Scientist: A phenylalanine juts from a strand of our target, an excisionase family DNA binding protein from Streptomyces, and an 87-residue minibinder gathers its helices around it.

The target is MPHSLHEIRSWAATCDVAKAAEALGISKSHLYELIKREQVPFRVVAFGNRYRVITASLIRYLEAT

The starting binder is PPEELSEEERKRLVEEIFEEGEELLAEELEELLEEEGESKEEAVKKLKEYAKQFERSVSKVLGPEGYEEEIAKFRRKVRRIAKAVMA

In silico complex, binder last:
């Protein structure tokens, strides 16, 4: 994984799609597509086509997988 | 339920969500005003629709309560921007 969970816990409370994709090990465009289809298991806030990922939700998902 | 967070973690999340919301608002406004063939009225209408979408997405993350001052400030900023664009 490009980031350890310890490292991700030090992030801000929200993160952009690019950082979330790095943590998940997928491309940014793939993650955007999943978010638009509501196929992500973590929480995001949205403004038009702009997104912020909730870091704690992402961490919880990564811990479970 | 929203994330299982301490009071401090939740307070920080609320602050960051609305700080980012204001940045997203500004970025989207620039993009909407630069769209060819779109009037100021159409840009403002879309901005207001996106602001409502943002509030709905925030309620899914934070729940229905606990950020009344932040959401009021955000709504005032949307109104201020809409007024300025239409001036």
């Amino acid at each position: 994984m490009p980031h350890s969970l310890h490292e991700i816990r030090s992030w801000a409370a929200t993160c952009d799609v690019a950082k979330a994709a790095e943590a998940l090990g997928i491309s940014k465009s793939h993650l955007y597509e999943l978010i638009k289809r509501e196929q992500v298991p973590f929480r995001v806030v949205a403004f038009g086509n702009r997104y912020r990922v909730i870091t704690a939700s992402l961490i919880r998902y990564l811990e479970a997988t | 339920p929203p994330e299982e967070l301490s009071e401090e973690e939740r307070k920080r999340l609320v602050e960051e969500i609305f700080e980012e919301g204001e940045e997203l608002l500004a970025e989207e406004l620039e993009e909407l005003l630069e769209e060819e063939g779109e009037s100021k009225e159409e840009a403002v209408k879309k901005l207001k629709e996106y602001a409502k979408q943002f509030e709905r997405s925030v309620s899914k993350v934070l729940g229905p309560e606990g950020y009344e001052e932040e959401i009021a400030k955000f709504r005032r900023k949307v109104r201020r921007i809409a007024k300025a664009v239409m001036a």

How should I take your answers?

Colleague: As plausible predictions only: structures and outcomes alike are computed, not measured. Each mutant is compared with the parent, the best design up to that point.

Scientist: What do P to S at position 1 and S to T at position 57 do to the strength of the complex?

Colleague: They are predicted to strengthen it, so this mutant becomes the parent. The binder's first residue trades a backbone hydrogen bond to target R43 for a hydrogen bond to R60. In helix 2, T57 still touches target V45 and bonds to the A46 backbone, now with an extra methyl group. Binder I17 and V58 also gain contacts with target I54 and V45, respectively. Closer packing may help, but neither mutation can be credited alone.

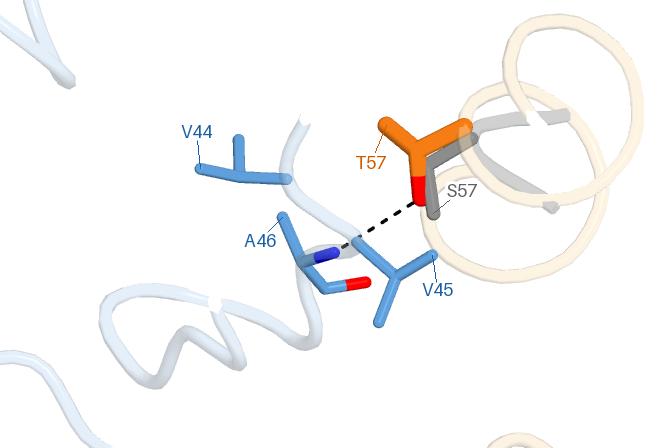
S to T at position 57 beside target V44, V45 and A46, with the old side chain gray, the new one orange and target residues blue. In every panel, a dashed line is a polar contact in that particular model; the discussion ignores those that don't recur across predictions.

Scientist: Sort E to M at position 16 with L to M at position 47: stronger binder, weaker binder, or no change?

Colleague: A much weaker binder, by prediction. In helix 1, E16 lies against target A12 and A13 and hydrogen-bonds to the backbone of A13 and T14. Methionine has no carboxylate and keeps only the contact with A13. In helix 2, binder L47 touches target F47, that jutting phenylalanine, while M47 makes no lasting contact. Either loss could matter.

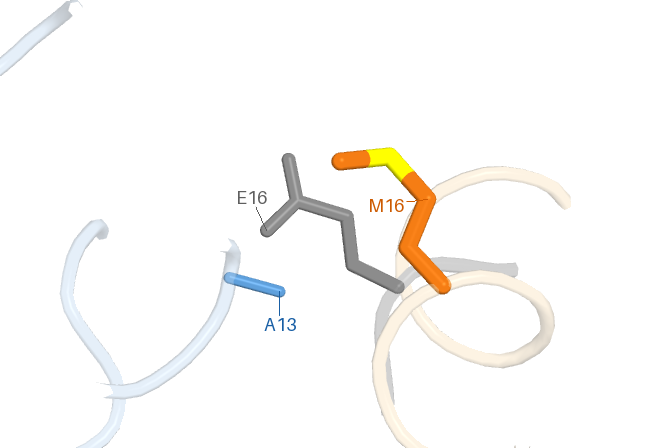
E to M at position 16 near target A13, with the old binder overlaid on the new pose.

Scientist: Frankly, is F to V at position 54 good or bad news for binding?

Colleague: Very bad: predicted binding falls steeply. From helix 2, F54 covers target V45, A46 and F47, and its backbone hydrogen-bonds to that of A46. With valine, the binder cannot be placed reliably on the target. The small, branched side chain probably cannot span the nonpolar patch as the ring does.

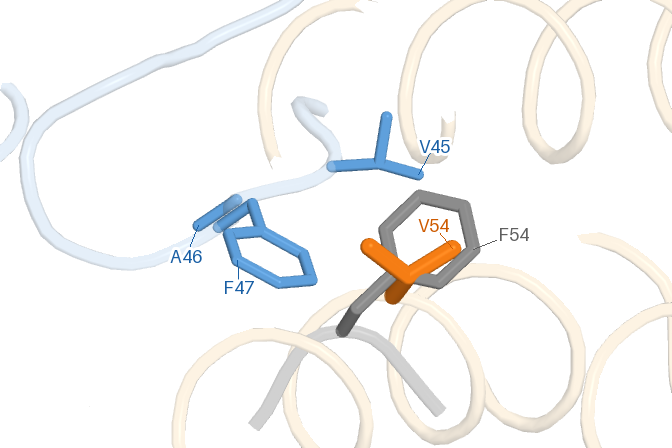
F to V at position 54, overlaid on the parent's pose, with target V45, A46 and F47.

Scientist: Which way does E to Y at position 28 shift affinity?

Colleague: Sharply downward, in the prediction. E28, in helix 1, touches target F47 and forms a salt bridge with R50. Tyrosine contacts target F47, G48 and R50 and hydrogen-bonds to the nearby backbone, but it has no charge. Binder E16 also loses part of its hold. The added contacts apparently do not repay those losses.

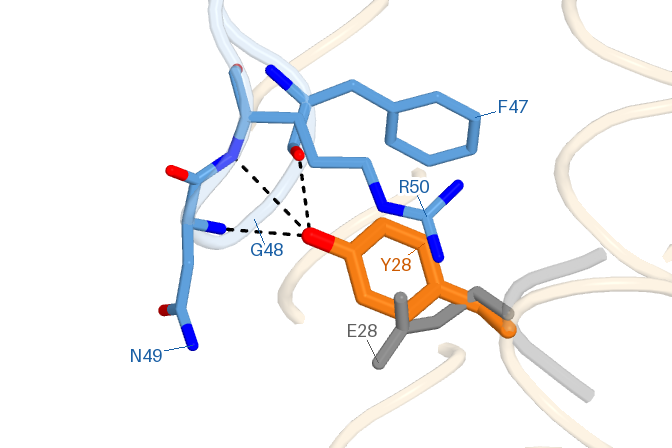
E to Y at position 28 with target F47, G48, N49 and R50, the old binder overlaid on the new pose.

Scientist: What do S to G at position 1 and L to F at position 47 do to the complex?

Colleague: They are expected to weaken it greatly. Glycine gives up the hydrogen bond to target R60, and the binder's new phenylalanine fails to keep leucine's contact with target F47. Binder E28 also slips off that target ring, and E20 loses its salt bridge to target R52. This mutant alone cannot separate the two mutations.

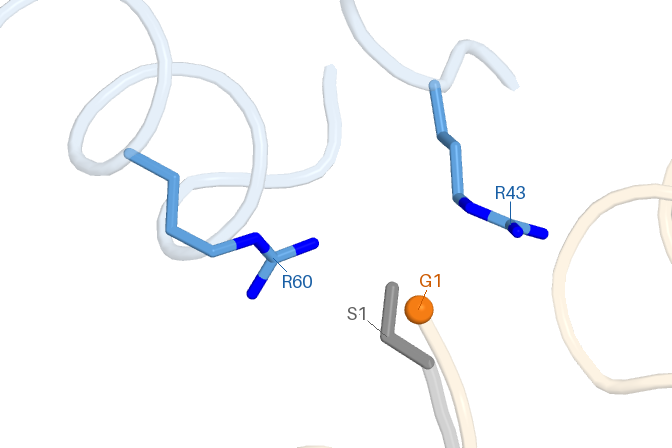
S to G at position 1 near target R43 and R60.

Scientist: Then sort S to G at position 1 by itself: stronger, weaker, or no change?

Colleague: No notable predicted change, and the parent stays. G1 only grazes target R60, so the serine's hydrogen bond seems dispensable. That points to L to F at position 47 as the likely trouble in the previous mutant, perhaps because a rigid ring fits poorly in leucine's space.

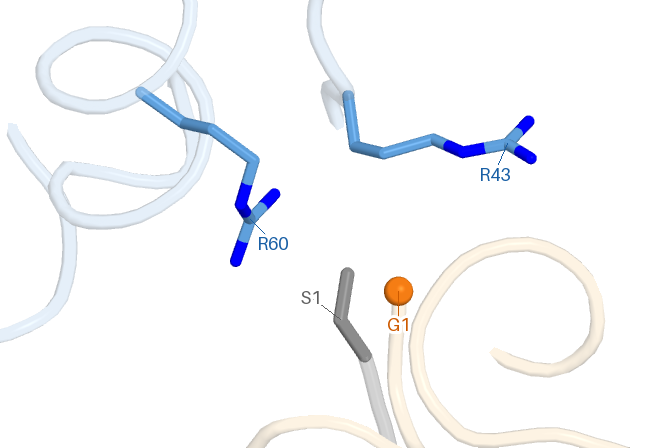
S to G at position 1 alone, with target R43 and R60.

Scientist: Is T to F at position 57 good or bad news?

Colleague: Bad: modelled binding suffers heavily. Phenylalanine rests on target V45 and A46, but lacks the hydroxyl that lets both serine and threonine bond to the A46 backbone. Binder E16 loses contacts with target A12 and A13 as well. This stretch of strand seems to favor a small polar partner.

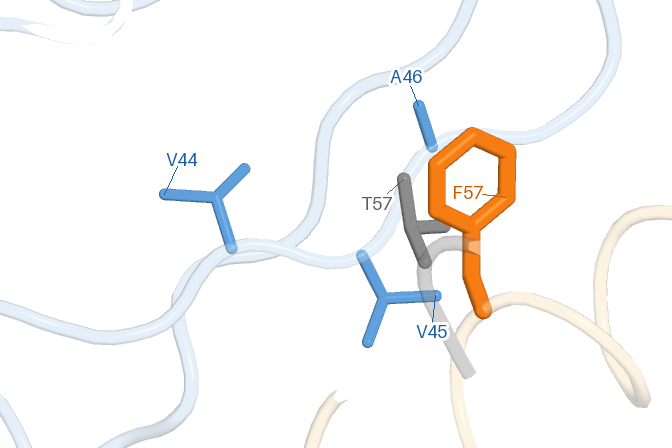
T to F at position 57 beside target V44, V45 and A46.

Scientist: Predict the direction for E to D at position 28 with Q to M at position 53.

Colleague: Downward; computed affinity drops a long way. The shorter D28 still touches target F47 and pairs with R50. In helix 2, M53 lies against target A46 and G48 but cannot make glutamine's hydrogen bond to the G48 backbone. That bond is a plausible cause, though the shortened acid may contribute too.

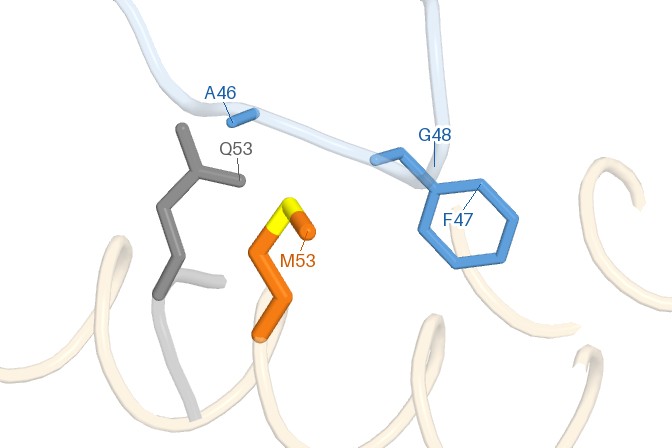
Q to M at position 53 with target A46, F47 and G48.

Scientist: What does Y to T at position 50 do to the strength of the complex?

Colleague: It weakens the predicted complex. Binder Y50, in helix 2, reaches both target F47 and G48, whereas threonine reaches only F47. Binder L47 also loses touch with that ring. A short side chain probably leaves this end of the target strand less well covered.

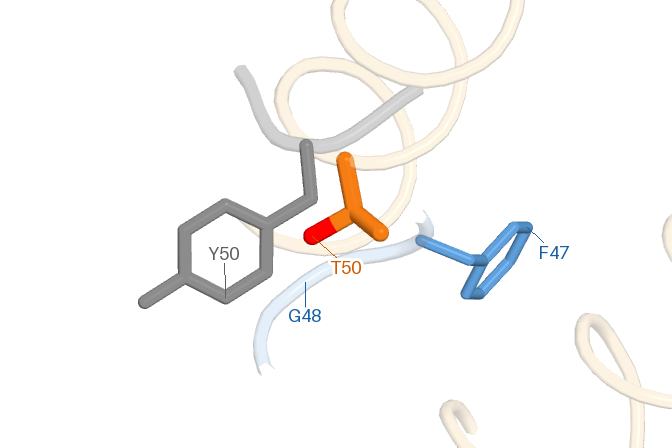
Y to T at position 50 beside target F47 and G48.

Scientist: Where does V to W at position 61 belong: stronger, weaker, or unchanged?

Colleague: Far weaker, as modelled. V61, in helix 2, sits against target R43, V45 and I54. Tryptophan keeps R43 and I54 but loses V45, while binder L13 comes away from target I54 and binder E16 loosens. I infer that the bulky ring crowds a spot that valine fits.

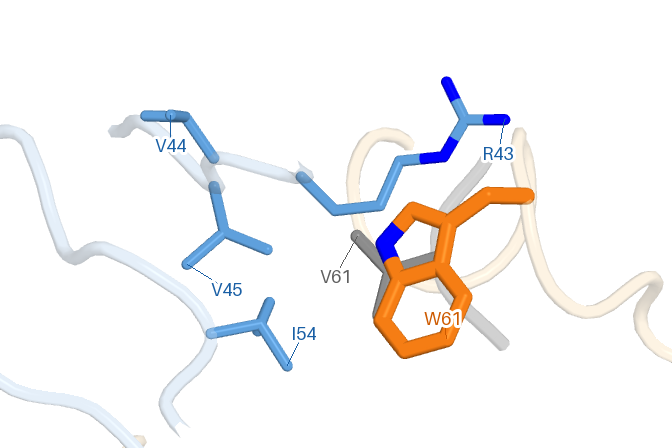
V to W at position 61 among target R43, V44, V45 and I54.

Scientist: Frankly, is E to G at position 20 good or bad news?

Colleague: Good: predicted binding rises, and this mutant becomes the parent. E20, in helix 1, lies against target R52 and forms a salt bridge with it. Glycine hardly reaches R52, but binder L24 gains a contact with target Y51. Removing the side chain may let the helix settle better. The contacts don't fully explain it, since a salt bridge is lost and glycine usually destabilizes helices.

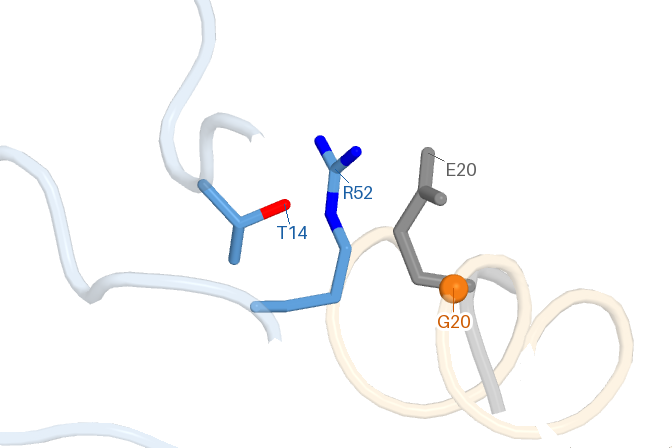
E to G at position 20 near target T14 and R52.

Scientist: Which way does affinity move with P to L at position 2 and I to V at position 17?

Colleague: It is expected to drop. In the binder's opening loop, leucine finds target R43 and I54, where proline has no stable partner. In helix 1, however, valine is a carbon short of isoleucine and only brushes target I54, and binder V58 leaves target V45. Packing lost from the helices may outweigh packing gained by a loop.

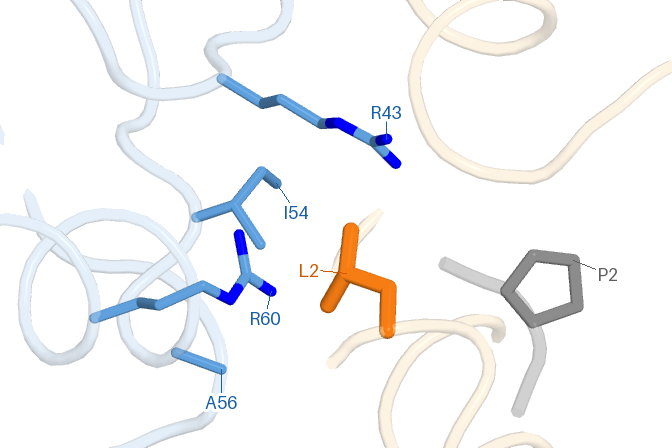
P to L at position 2 with target R43, I54, A56 and R60, the old binder overlaid on the new pose.

Scientist: What do I to V at position 17 and G to E at position 20 do to the complex?

Colleague: They weaken it severely, by prediction. V17 again falls short of packing against target I54. The restored E20 hydrogen-bonds to target A13 and T14, while binder E16 loses its contact with target A12 and its bond to the T14 backbone. The two glutamates may be competing for one loop.

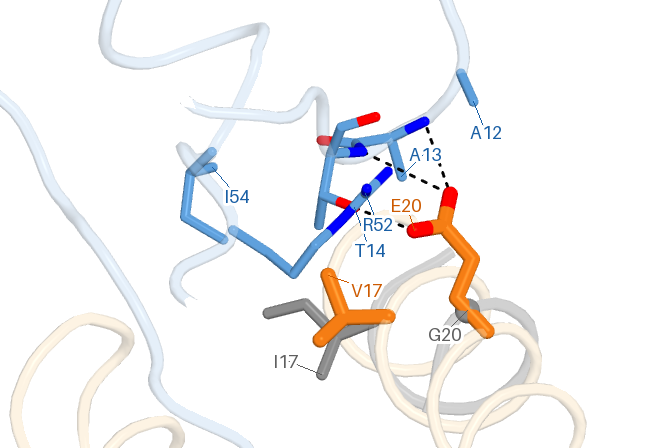
G to E at position 20 and I to V at position 17 with target A12, A13, T14, R52 and I54, the old binder overlaid on the new pose.

Scientist: Sort E to R at position 16: stronger binder, weaker binder, or no change?

Colleague: A weaker predicted binder. Arginine still lies against target A12 and A13, but the hydrogen bonds to the A13 and T14 backbone disappear, as they do with methionine. A carboxylate can accept bonds from backbone amides and neither replacement does that well, which probably explains the preference for glutamate.

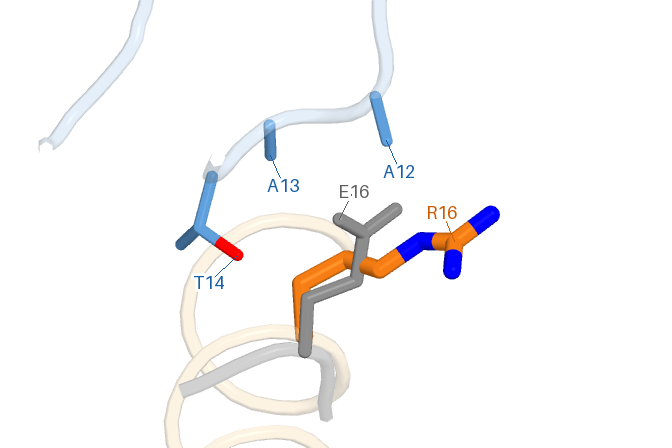
E to R at position 16 beside target A12, A13 and T14.

Scientist: Is G to E at position 20 with E to D at position 28 good or bad news?

Colleague: Bad: computed binding is much poorer. E20 again bonds to target A13 and T14, and D28 keeps glutamate's partners, target F47 and R50. Elsewhere, binder L24, E27 and F54 lose packing against target Y51, R50 and A46, respectively. Undoing the favorable glycine probably costs something, and aspartate is never tried alone, so its share is uncertain.

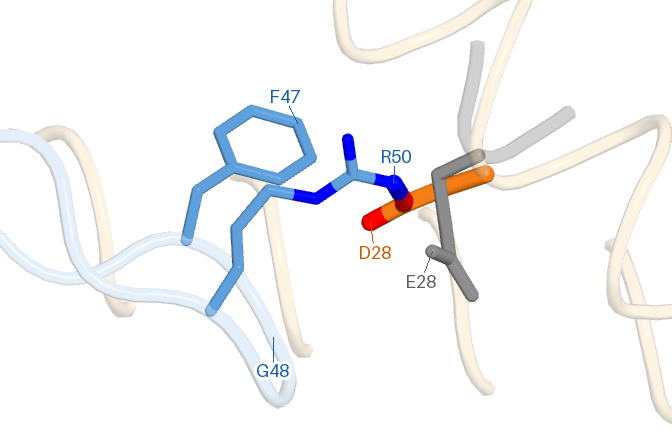
E to D at position 28 with target F47, G48 and R50, the old binder overlaid on the new pose.

Scientist: Predict how L to R at position 13 shifts affinity.

Colleague: Steeply downward, in the prediction. L13, in helix 1, nestles against target A13 and I54, both nonpolar. The arginine mutant has no trustworthy bound arrangement, so there are no new contacts to read. Burying a charge against that patch would presumably be costly.

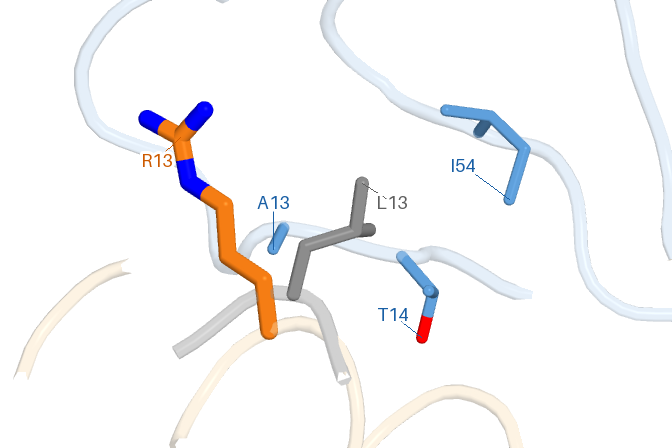
L to R at position 13, overlaid on the parent's pose, with target A13, T14 and I54.

Scientist: What does Y to F at position 50 do to the strength of the complex?

Colleague: It is predicted to weaken it greatly. Only a hydroxyl is removed, yet the binder takes a different pose, with F50 against target R9 instead of F47 and G48. Together with the threonine result, this suggests that both ring and hydroxyl matter, though the parent's contacts don't reveal what the hydroxyl does.

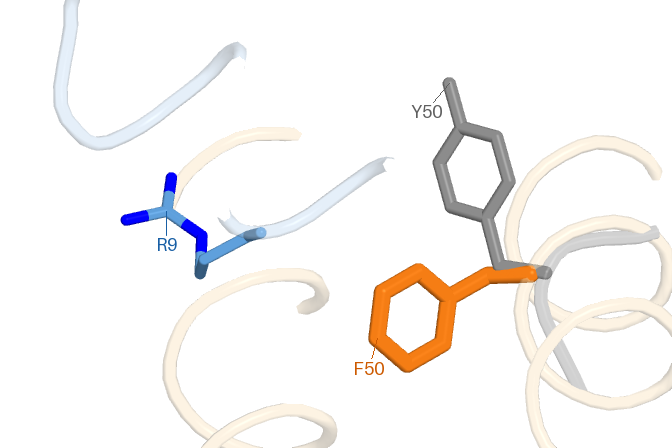
Y to F at position 50 near target R9, with the old binder overlaid on the new pose.

Scientist: Which design comes out best overall?

Colleague: The one carrying P to S at position 1, E to G at position 20 and S to T at position 57. It is predicted to bind far better than the start, with a confidently modelled interface.

Its sequence is SPEELSEEERKRLVEEIFEGGEELLAEELEELLEEEGESKEEAVKKLKEYAKQFERTVSKVLGPEGYEEEIAKFRRKVRRIAKAVMA

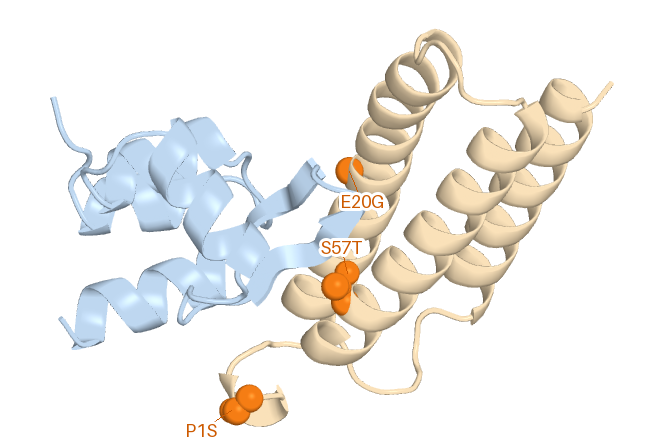
The whole final complex, with the target pale blue, the binder pale orange and side chains that differ from the start as orange spheres.

Scientist: So what does this target want from a binder?

Colleague: The predictions favor a snug, mostly nonpolar cradle for target F47, built from binder L24, L25, L47, Y50, F54 and F74. Leucine is preferred at 47, tyrosine at 50 and the large ring at 54. Target I54 calls for aliphatic partners, supplied by binder L13, I17 and V61.

Around that packing, they favor side chains that hydrogen-bond to the target's backbone: glutamate at binder position 16, a small hydroxyl-bearing residue at 57 and probably glutamine at 53. Binder E27, E28 and E31 meet the charge of target R50, while position 20 does better as glycine than as glutamate.

They argue against bulky rings at binder positions 28, 57 and 61, and arginine at 13 or 16. Above all, new contacts seem a poor trade when they come at the cost of existing backbone hydrogen bonds or helix packing.